Engineer: What surface does this nanobody cover on its target, a DUF4354 family protein from Enterobacter kobei?

Target: MFYKIIMFVYAALIFPTFASQVDDIAVFAFENSIGSISDNRNEAYVKSFNVTITNLSNEKVDLKGLCLKAFSPDKQSFVLHEADEILLTGSLKGNESLDGQATFVSKNSDVHNASMLKISKSC

Starting nanobody: QVQLVESGGGLVQAGGSLRLSCAASGRTSSIKRTGWFRQAPGKERDIVAAIFWRDGSTYYADSVKGRFTISRDNAKNTVYLQMNSLKPEDTAVYYCNAIVPTGRRYVFDGSWGQGTQVTVSS

In silico complex, binder last:
């Protein structure tokens, strides 16, 4: 019994690390606010988050080329309107975290239902 | 650095309660934030709750709001997660995480405990 458990742990250590994979990046958001943006022809709705990105791996991760996405519980995704530069181009050594702010937008008020953020390779 | 030791996990019936502890040692005066994460088999590690050491502000995942409470005892450098009204879907390994400044603005070095198992039976 214990030998099989040890062998599974050992086999996981032999496999290539997921350090460069988005699955090893945890994202959470807090202290959100909602609002709207108007110009002379359009109205848009926004939601802002305080964001934490955590590198769960032992490998360096570069956020450049990755995308921060927001989702509602029904799996609808929302467009990033703006974010602190470090969330877009920062890098994290193993086990590092970074904090920043990000704002998402939709043409209707659907973005106000956004509750979950993820990092994705698909931009 | 900072070392973290979790305790208080175990087996509990649905509707029951557990209190997890995360004892910090080492350079604890630099800790900015302590959080609890959990990972069920085959799932990603997700945030559960966090507490900021300076002002005591807290964060909770939607799935645990109203049921879980995070708190801190400054004298003991220990953060607690009181888990009430436990459900089978709360079954996971619970990990404590603490972050400290790196000297790079907005970037923090993180330490993790080894985890404590929580199992909620129906």
């Amino acid at each position: 019994m214990f030998y099989k458990i040890i062998m599974f742990v050992y086999a996981a250590l032999i496999f290539p690390t997921f350090a460069s994979q988005v699955d090893d990046i945890a994202v959470f958001a807090f202290e959100n606010s909602i609002g709207s943006i108007s110009d002379n022809r359009n109205e848009a709705y926004v939601k802002s988050f305080n964001v934490t990105i955590t590198n769960l791996s032992n490998e360096k991760v570069d956020l450049k080329g990755l995308c921060l996405k927001a989702f509602s519980p029904d799996k609808q995704s929302f467009v990033l309107h703006e974010a602190d530069e470090i969330l877009l181009t920062g890098s994290l050594k193993g086990n590092e975290s970074l904090d920043g702010q990000a704002t998402f937008v939709s043409k209707n008020s659907d973005v106000h239902n956004a509750s979950m953020l993820k990092i994705s390779k698909s931009c | 650095q900072v070392q973290l030791v979790e305790s208080g996990g175990g087996l509990v019936q649905a509707g029951g309660s557990l209190r997890l502890s995360c004892a910090a040692s080492g350079r604890t005066s630099s800790i900015k934030r302590t959080g609890w994460f959990r990972q069920a088999p085959g799932k990603e590690r997700d945030i559960v709750a966090a507490i900021f050491w300076r002002d005591g502000s807290t964060y909770y995942a939607d799935s645990v709001k109203g049921r879980f409470t995070i708190s801190r005892d400054n004298a003991k450098n220990t953060v607690y997660l009181q888990m009430n009204s436990l459900k089978p879907e709360d079954t996971a390994v619970y990990y404590c995480n603490a972050i400290v400044p790196t000297g790079r603005r907005y970037v923090f070095d993180g330490s993790w405990g080894q985890g404590t198992q929580v199992t909620v039976s129906s």

Analyst: Mostly strands. The binder's framework and CDR2 cover target Phe28 and Phe30, CDR1 reaches target Thr52 and Asp99, and CDR3 pairs backbone to backbone with target Asn95, Ser97 and Asp99. Numbering is sequential along each chain, without an antibody scheme. All structures and binding effects here are predicted, not measured. Each trial alters the best binder so far, called the template.

Engineer: How does Arg33His/Tyr106Gly compare with the starting design in affinity?

Analyst: It is predicted to bind better and becomes the template. In CDR1, His33 gives up arginine's salt bridge to target Asp99, keeps the hydrogen bond to target Thr52, and adds packing against target Phe28 and Phe30, which suits a flat ring. In CDR3, Gly106 retains the backbone bond to target Asp99. Binder Lys32 and Ala50 also gain packing. Either substitution could be responsible.

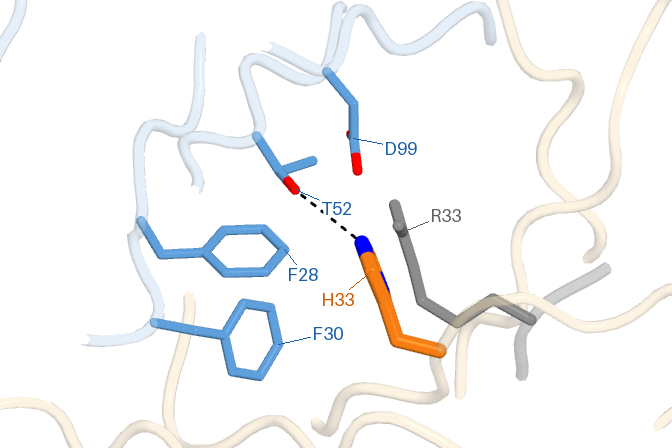
Arg33His beside target Phe28, Phe30, Thr52 and Asp99, with the old side chain gray, the new one orange and target residues blue. Here and below, any dashes link polar atoms that lie close in one sampled model; some don't hold up in repeat predictions, and the text doesn't count them.

Engineer: True or false: His33Ala/Phe52Gln/Gly106Tyr strengthens binding.

Analyst: False; predicted binding gets far weaker, and no reliable pose emerges. The substitutions remove the rings of His33 and CDR2's Phe52, both of which lie against target Phe30, and restore bulk at 106. Their effects cannot be separated here.

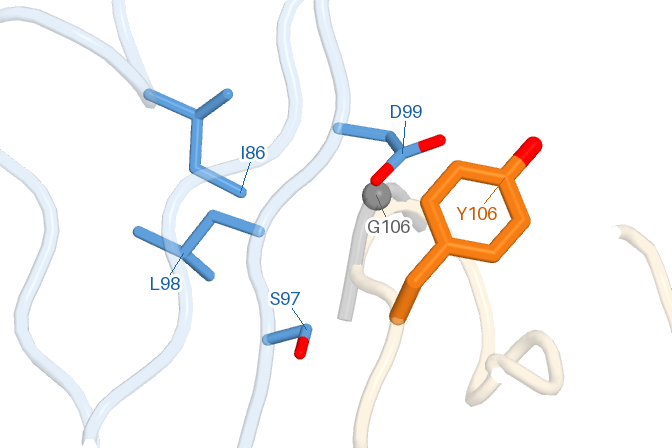
Gly106Tyr, laid onto the template's pose, near target Ile86, Ser97, Leu98 and Asp99.

Engineer: Does Phe52Tyr/Gly110Arg weaken the interaction?

Analyst: Yes, greatly, in the prediction. Tyr52 stays against target Phe30 but loses target Asn50. In CDR3, Arg110 keeps glycine's backbone bond to target Asn95 and adds contacts with target Thr54, Asn55 and Asn95. Those gains do not explain the drop; fitting a long, charged side chain there may be costly.

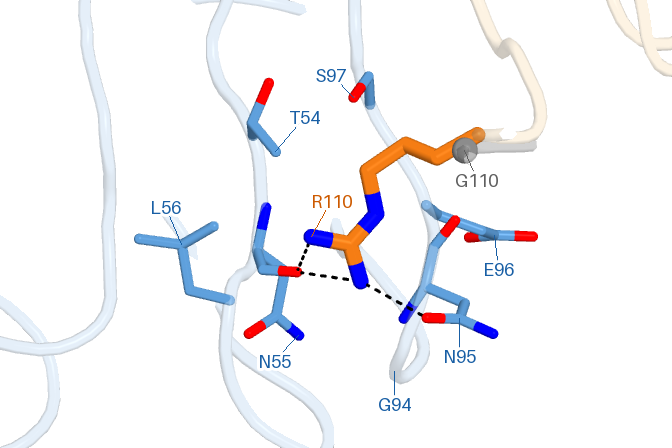
Gly110Arg near target Thr54, Asn55 and Asn95.

Engineer: Lys32Ile/Ile99Val: good idea or bad idea for binding?

Analyst: Bad idea by the prediction; binding drops sharply. In CDR1, Lys32 forms a salt bridge with target Asp99, whereas nonpolar Ile32 finds no lasting contact. In CDR3, the shorter Val99 only grazes target Ser97, where isoleucine packs. Binder His33 also loses target Phe30. Removing a polar partner for the aspartate plausibly contributes.

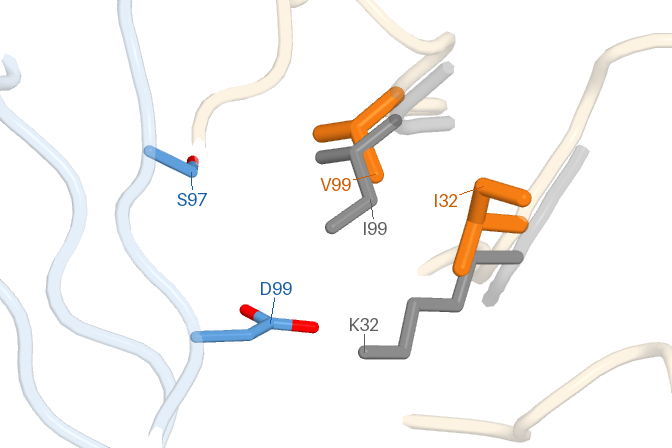
Lys32Ile and Ile99Val with target Ser97 and Asp99.

Engineer: With Phe52Lys/Asp109Ser, does the binder become less sticky?

Analyst: No, it is predicted to become stickier, and both substitutions enter the template. Lys52 still lies against target Phe30, though packing with target Asn50 goes. In CDR3, Ser109 just brushes target Asn95 and removes a negative charge near target Glu96. Framework Ile47 gains target Ala26 and Val27. Reduced repulsion may help, but neither substitution is tested alone.

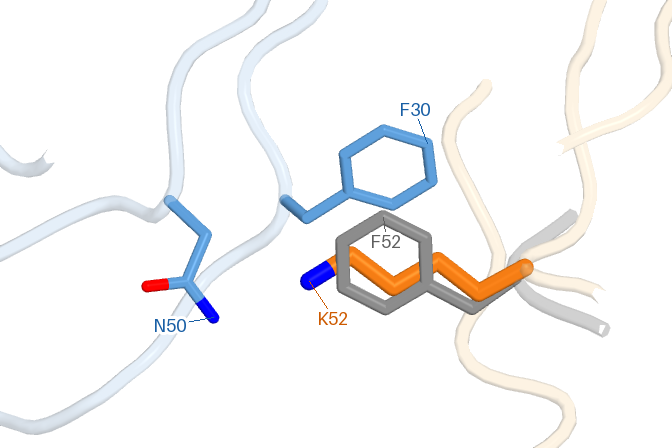
Phe52Lys beside target Phe30 and Asn50.

Engineer: How does Ala50Pro/Ile99Val/Arg104Lys compare with the template?

Analyst: Its computed affinity falls far short, and the binder cannot be placed with confidence. In the template, CDR2's Ala50 nestles against target Phe28 and Phe30, Ile99 skims target Thr52 and Ser97, and CDR3's Arg104 pairs with target Glu96. Lysine preserves that charge, while proline might distort the backbone at the aromatic patch, but the cause is unresolved.

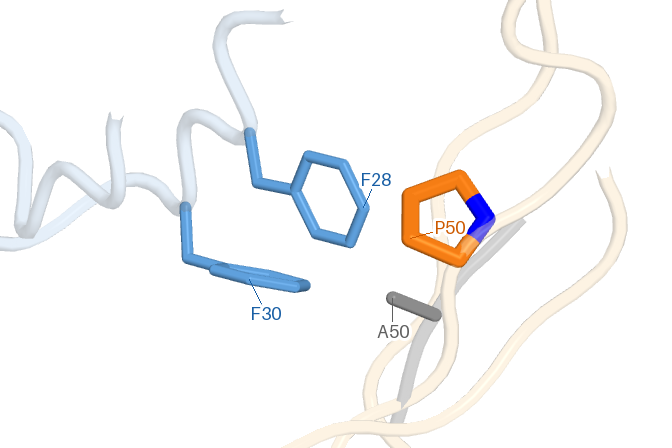
Ala50Pro beside target Phe28 and Phe30.

Engineer: True or false: Thr58Val/Val107Leu strengthens binding.

Analyst: False; predicted binding is essentially unchanged, so the template stays. CDR2 position 58 remains at the fringe of target Phe30, and CDR3's Leu107 packs against target Glu96 and Leu98 as valine does. Binder Arg104 loses both its salt bridge to target Glu96 and its proximity to the like-charged target Lys93, changes that may offset each other.

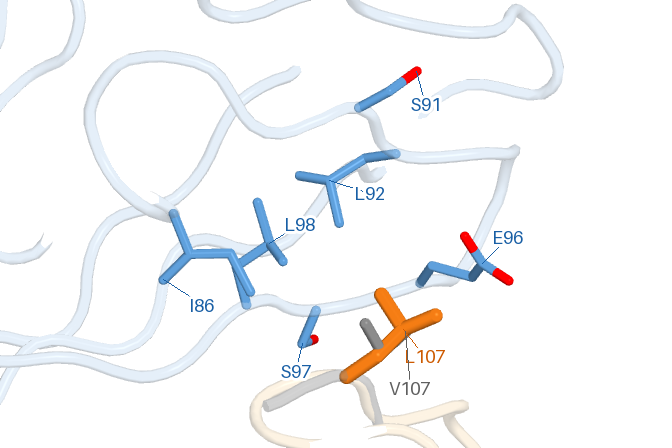
Val107Leu near target Ile86, Glu96 and Leu98.

Engineer: Does Tyr59Asp/Ser109Asp weaken the interaction?

Analyst: No, the modelled interaction is essentially unaffected, and neither is kept. In CDR2, Asp59 preserves tyrosine's packing along target Phe28, Ala29 and Phe30 and adds a hydrogen bond to that alanine's backbone. Asp109, like serine, hardly reaches target Asn95. Both may be neutral, or their effects may cancel.

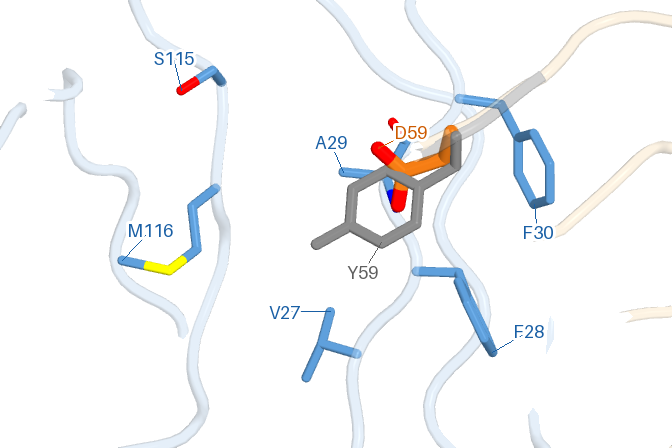
Tyr59Asp near target Phe28, Ala29 and Phe30.

Engineer: His33Ala/Gly106Tyr: good idea or bad idea?

Analyst: Bad idea; expected binding drops steeply, with no dependable pose. Alanine lacks the ring that His33 sets against target Phe28, Phe30 and Thr52, and tyrosine adds bulk where Gly106 bonds to the target backbone. This pair does the damage without any change at binder position 52.

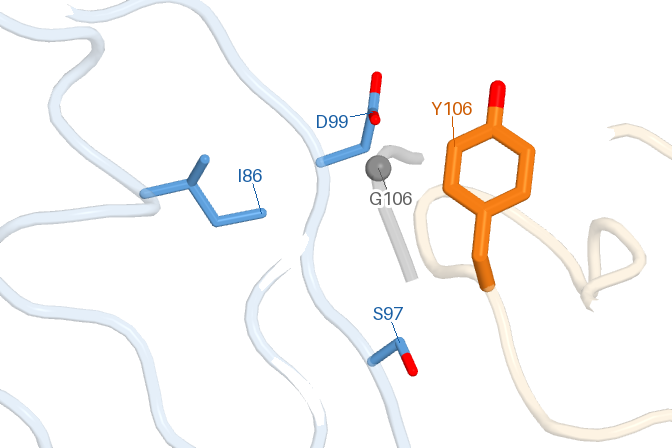
Gly106Tyr, superimposed on the template's pose, with target Ile86, Ser97 and Asp99.

Engineer: Does Thr58Ala/Val107Thr make the binder less sticky?

Analyst: Yes, it is predicted to be much less sticky. Position 58 still scarcely meets target Phe30. Thr107 holds on to target Leu98 but loses packing against target Glu96. Threonine resembles valine with a hydroxyl replacing a methyl, so this site may prefer a nonpolar side chain, although Ala58 could contribute.

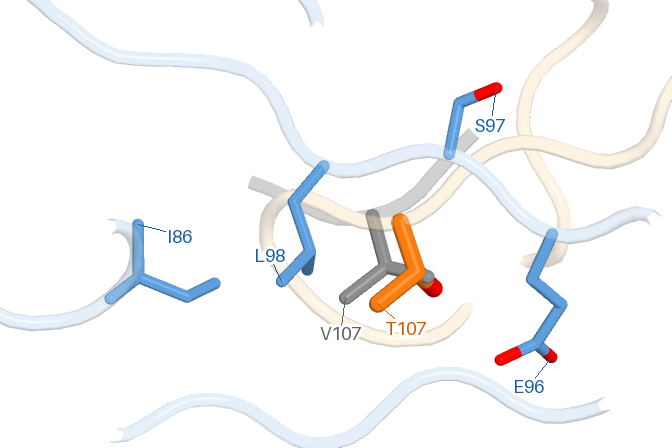
Val107Thr near target Glu96, Ser97 and Leu98.

Engineer: How does Lys52Arg/Gly110Arg compare with the template?

Analyst: It falls far short in predicted affinity. Arg52 keeps target Phe30 and adds target Asn50. Arg110 retains the bonds to target Asn95 and reaches target Phe28, Thr54 and Ser97. Again the added contacts do not explain the loss, but Arg110 recurring with a different partner suggests that glycine suits this spot better.

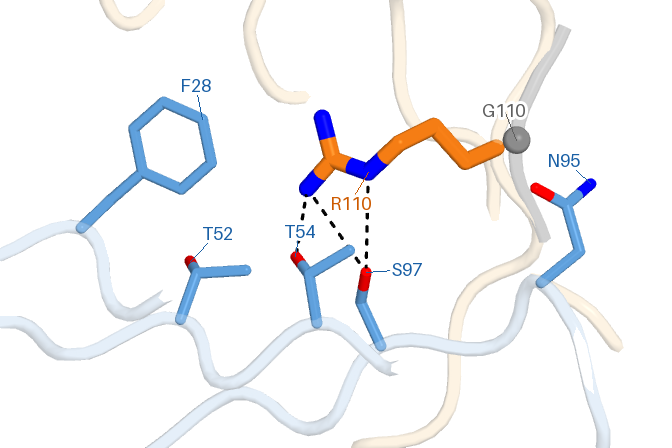
Gly110Arg among target Phe28, Thr54, Asn95 and Ser97.

Engineer: True or false: Ser57Val/Thr58Pro/Phe108Trp strengthens binding.

Analyst: False; computed binding gets weaker. CDR2 positions 57 and 58 only graze target Phe30, before and after. In CDR3, Trp108 keeps the backbone bond to target Ser97 and packing against target Asp99, and also leans on that serine. The contacts give no clear cause; proline might strain CDR2.

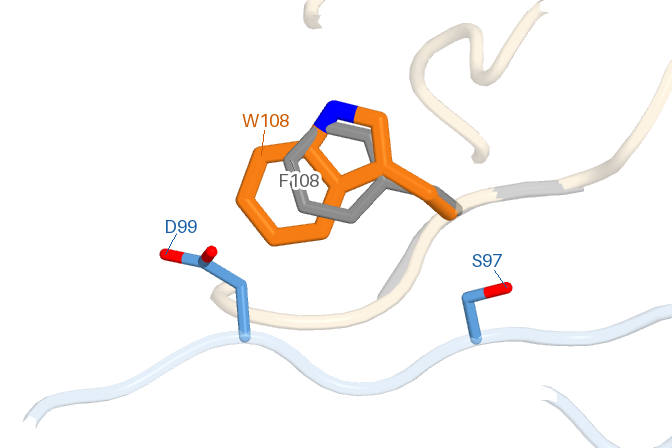
Phe108Trp beside target Ser97 and Asp99.

Engineer: Does Gly106Arg/Gly110Lys weaken the interaction?

Analyst: Yes, the predicted weakening is large. Arg106 gains a salt bridge to target Asp84. Lys110 packs against target Thr54 and Asn95 but loses a hydrogen bond to the latter. Both retain their backbone pairing. Glycine permits backbone shapes that other residues resist, so replacing it may strain CDR3.

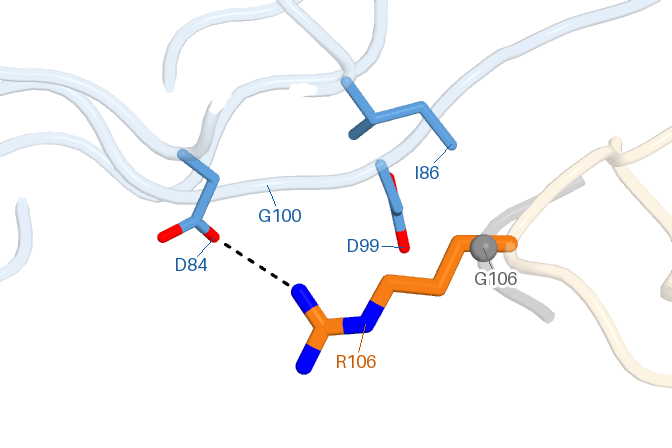
Gly106Arg near target Asp84, Ile86 and Asp99.

Engineer: Lys52Leu/Tyr59Gly/Phe108Thr: good idea or bad idea?

Analyst: Bad idea; modelled binding drops a long way. Leu52 still covers target Phe30, but Gly59 gives up tyrosine's packing across target Phe28 to Phe30. Thr108 keeps its backbone bond while losing target Asp99, and binder Lys32 and Ile47 lose packing too. Stripping away both aromatic side chains probably leaves the interface poorly filled.

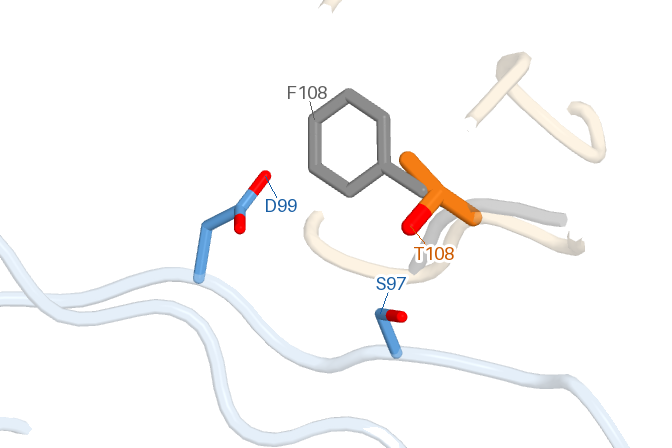
Phe108Thr beside target Ser97 and Asp99.

Engineer: With Gly106Tyr/Ser109Asp, is the binder less sticky?

Analyst: Yes, far less by the prediction, and its pose is uncertain. In the template, Gly106 bonds to the backbone of target Asp99, while Ser109 only brushes target Asn95. Because Asp109 is tolerated alongside Asp59, Tyr106 is the likelier cause. The starting design does accommodate that tyrosine, so its cost may depend on surrounding residues.

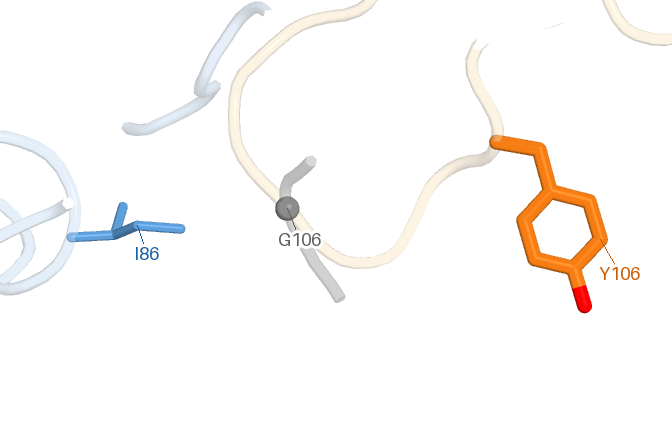
Gly106Tyr, laid onto the template's pose, near target Ile86.

Engineer: How does Lys32Tyr/Thr58Ile/Arg105Pro compare with the template?

Analyst: It outperforms the template in predicted affinity and replaces it. Tyr32 trades lysine's salt bridge with target Asp99 for a hydrogen bond and still packs there. Ile58 and CDR3's Pro105 remain marginal to target Phe30 and Ile86, respectively, though proline might steady the loop. Binder Lys52 gains a hydrogen bond to target Asn50, and binder Arg45 and Ile99 gain packing, while framework Phe37 and Ile47 lose some. No single substitution can take the credit.

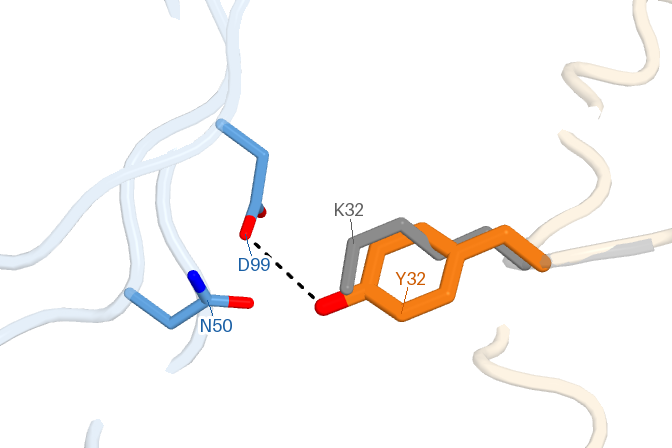
Lys32Tyr with target Asn50 and Asp99.

Engineer: Which design is best overall?

Analyst: That one, with a confidently modelled interface and far better predicted binding than the start. It carries Lys32Tyr/Arg33His/Phe52Lys/Thr58Ile/Arg105Pro/Tyr106Gly/Asp109Ser.

Its sequence: QVQLVESGGGLVQAGGSLRLSCAASGRTSSIYHTGWFRQAPGKERDIVAAIKWRDGSIYYADSVKGRFTISRDNAKNTVYLQMNSLKPEDTAVYYCNAIVPTGRPGVFSGSWGQGTQVTVSS

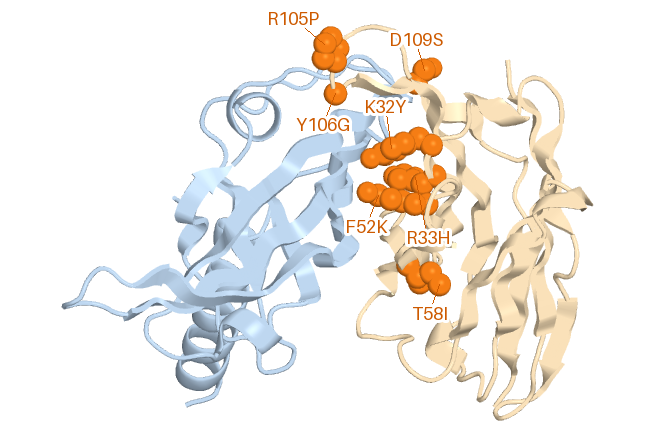
The whole final complex, with the target pale blue, the binder pale orange and side chains that differ from the start as orange spheres.

Engineer: What does this target want from a binder?

Analyst: The predictions favor close cover of target Phe28 and Phe30, supplied by binder His33, Ile47, a small Ala50, Lys52 and Tyr59, although aspartate can make similar contacts at 59. They favor a side chain at binder position 32 that both packs against target Asp99 and offers it a polar partner. Along target Asn95 to Asp99, they favor CDR3 backbone pairing, with glycines at 106 and 110, a nonpolar valine or leucine at 107 and phenylalanine at 108.

Because substitutions come in groups, each preference is an inference. On that basis, the predictions argue against bulk at either glycine, even when it adds contacts, and against proline at 50, threonine at 107, and trimming 33, 59 or 108 until their packing disappears.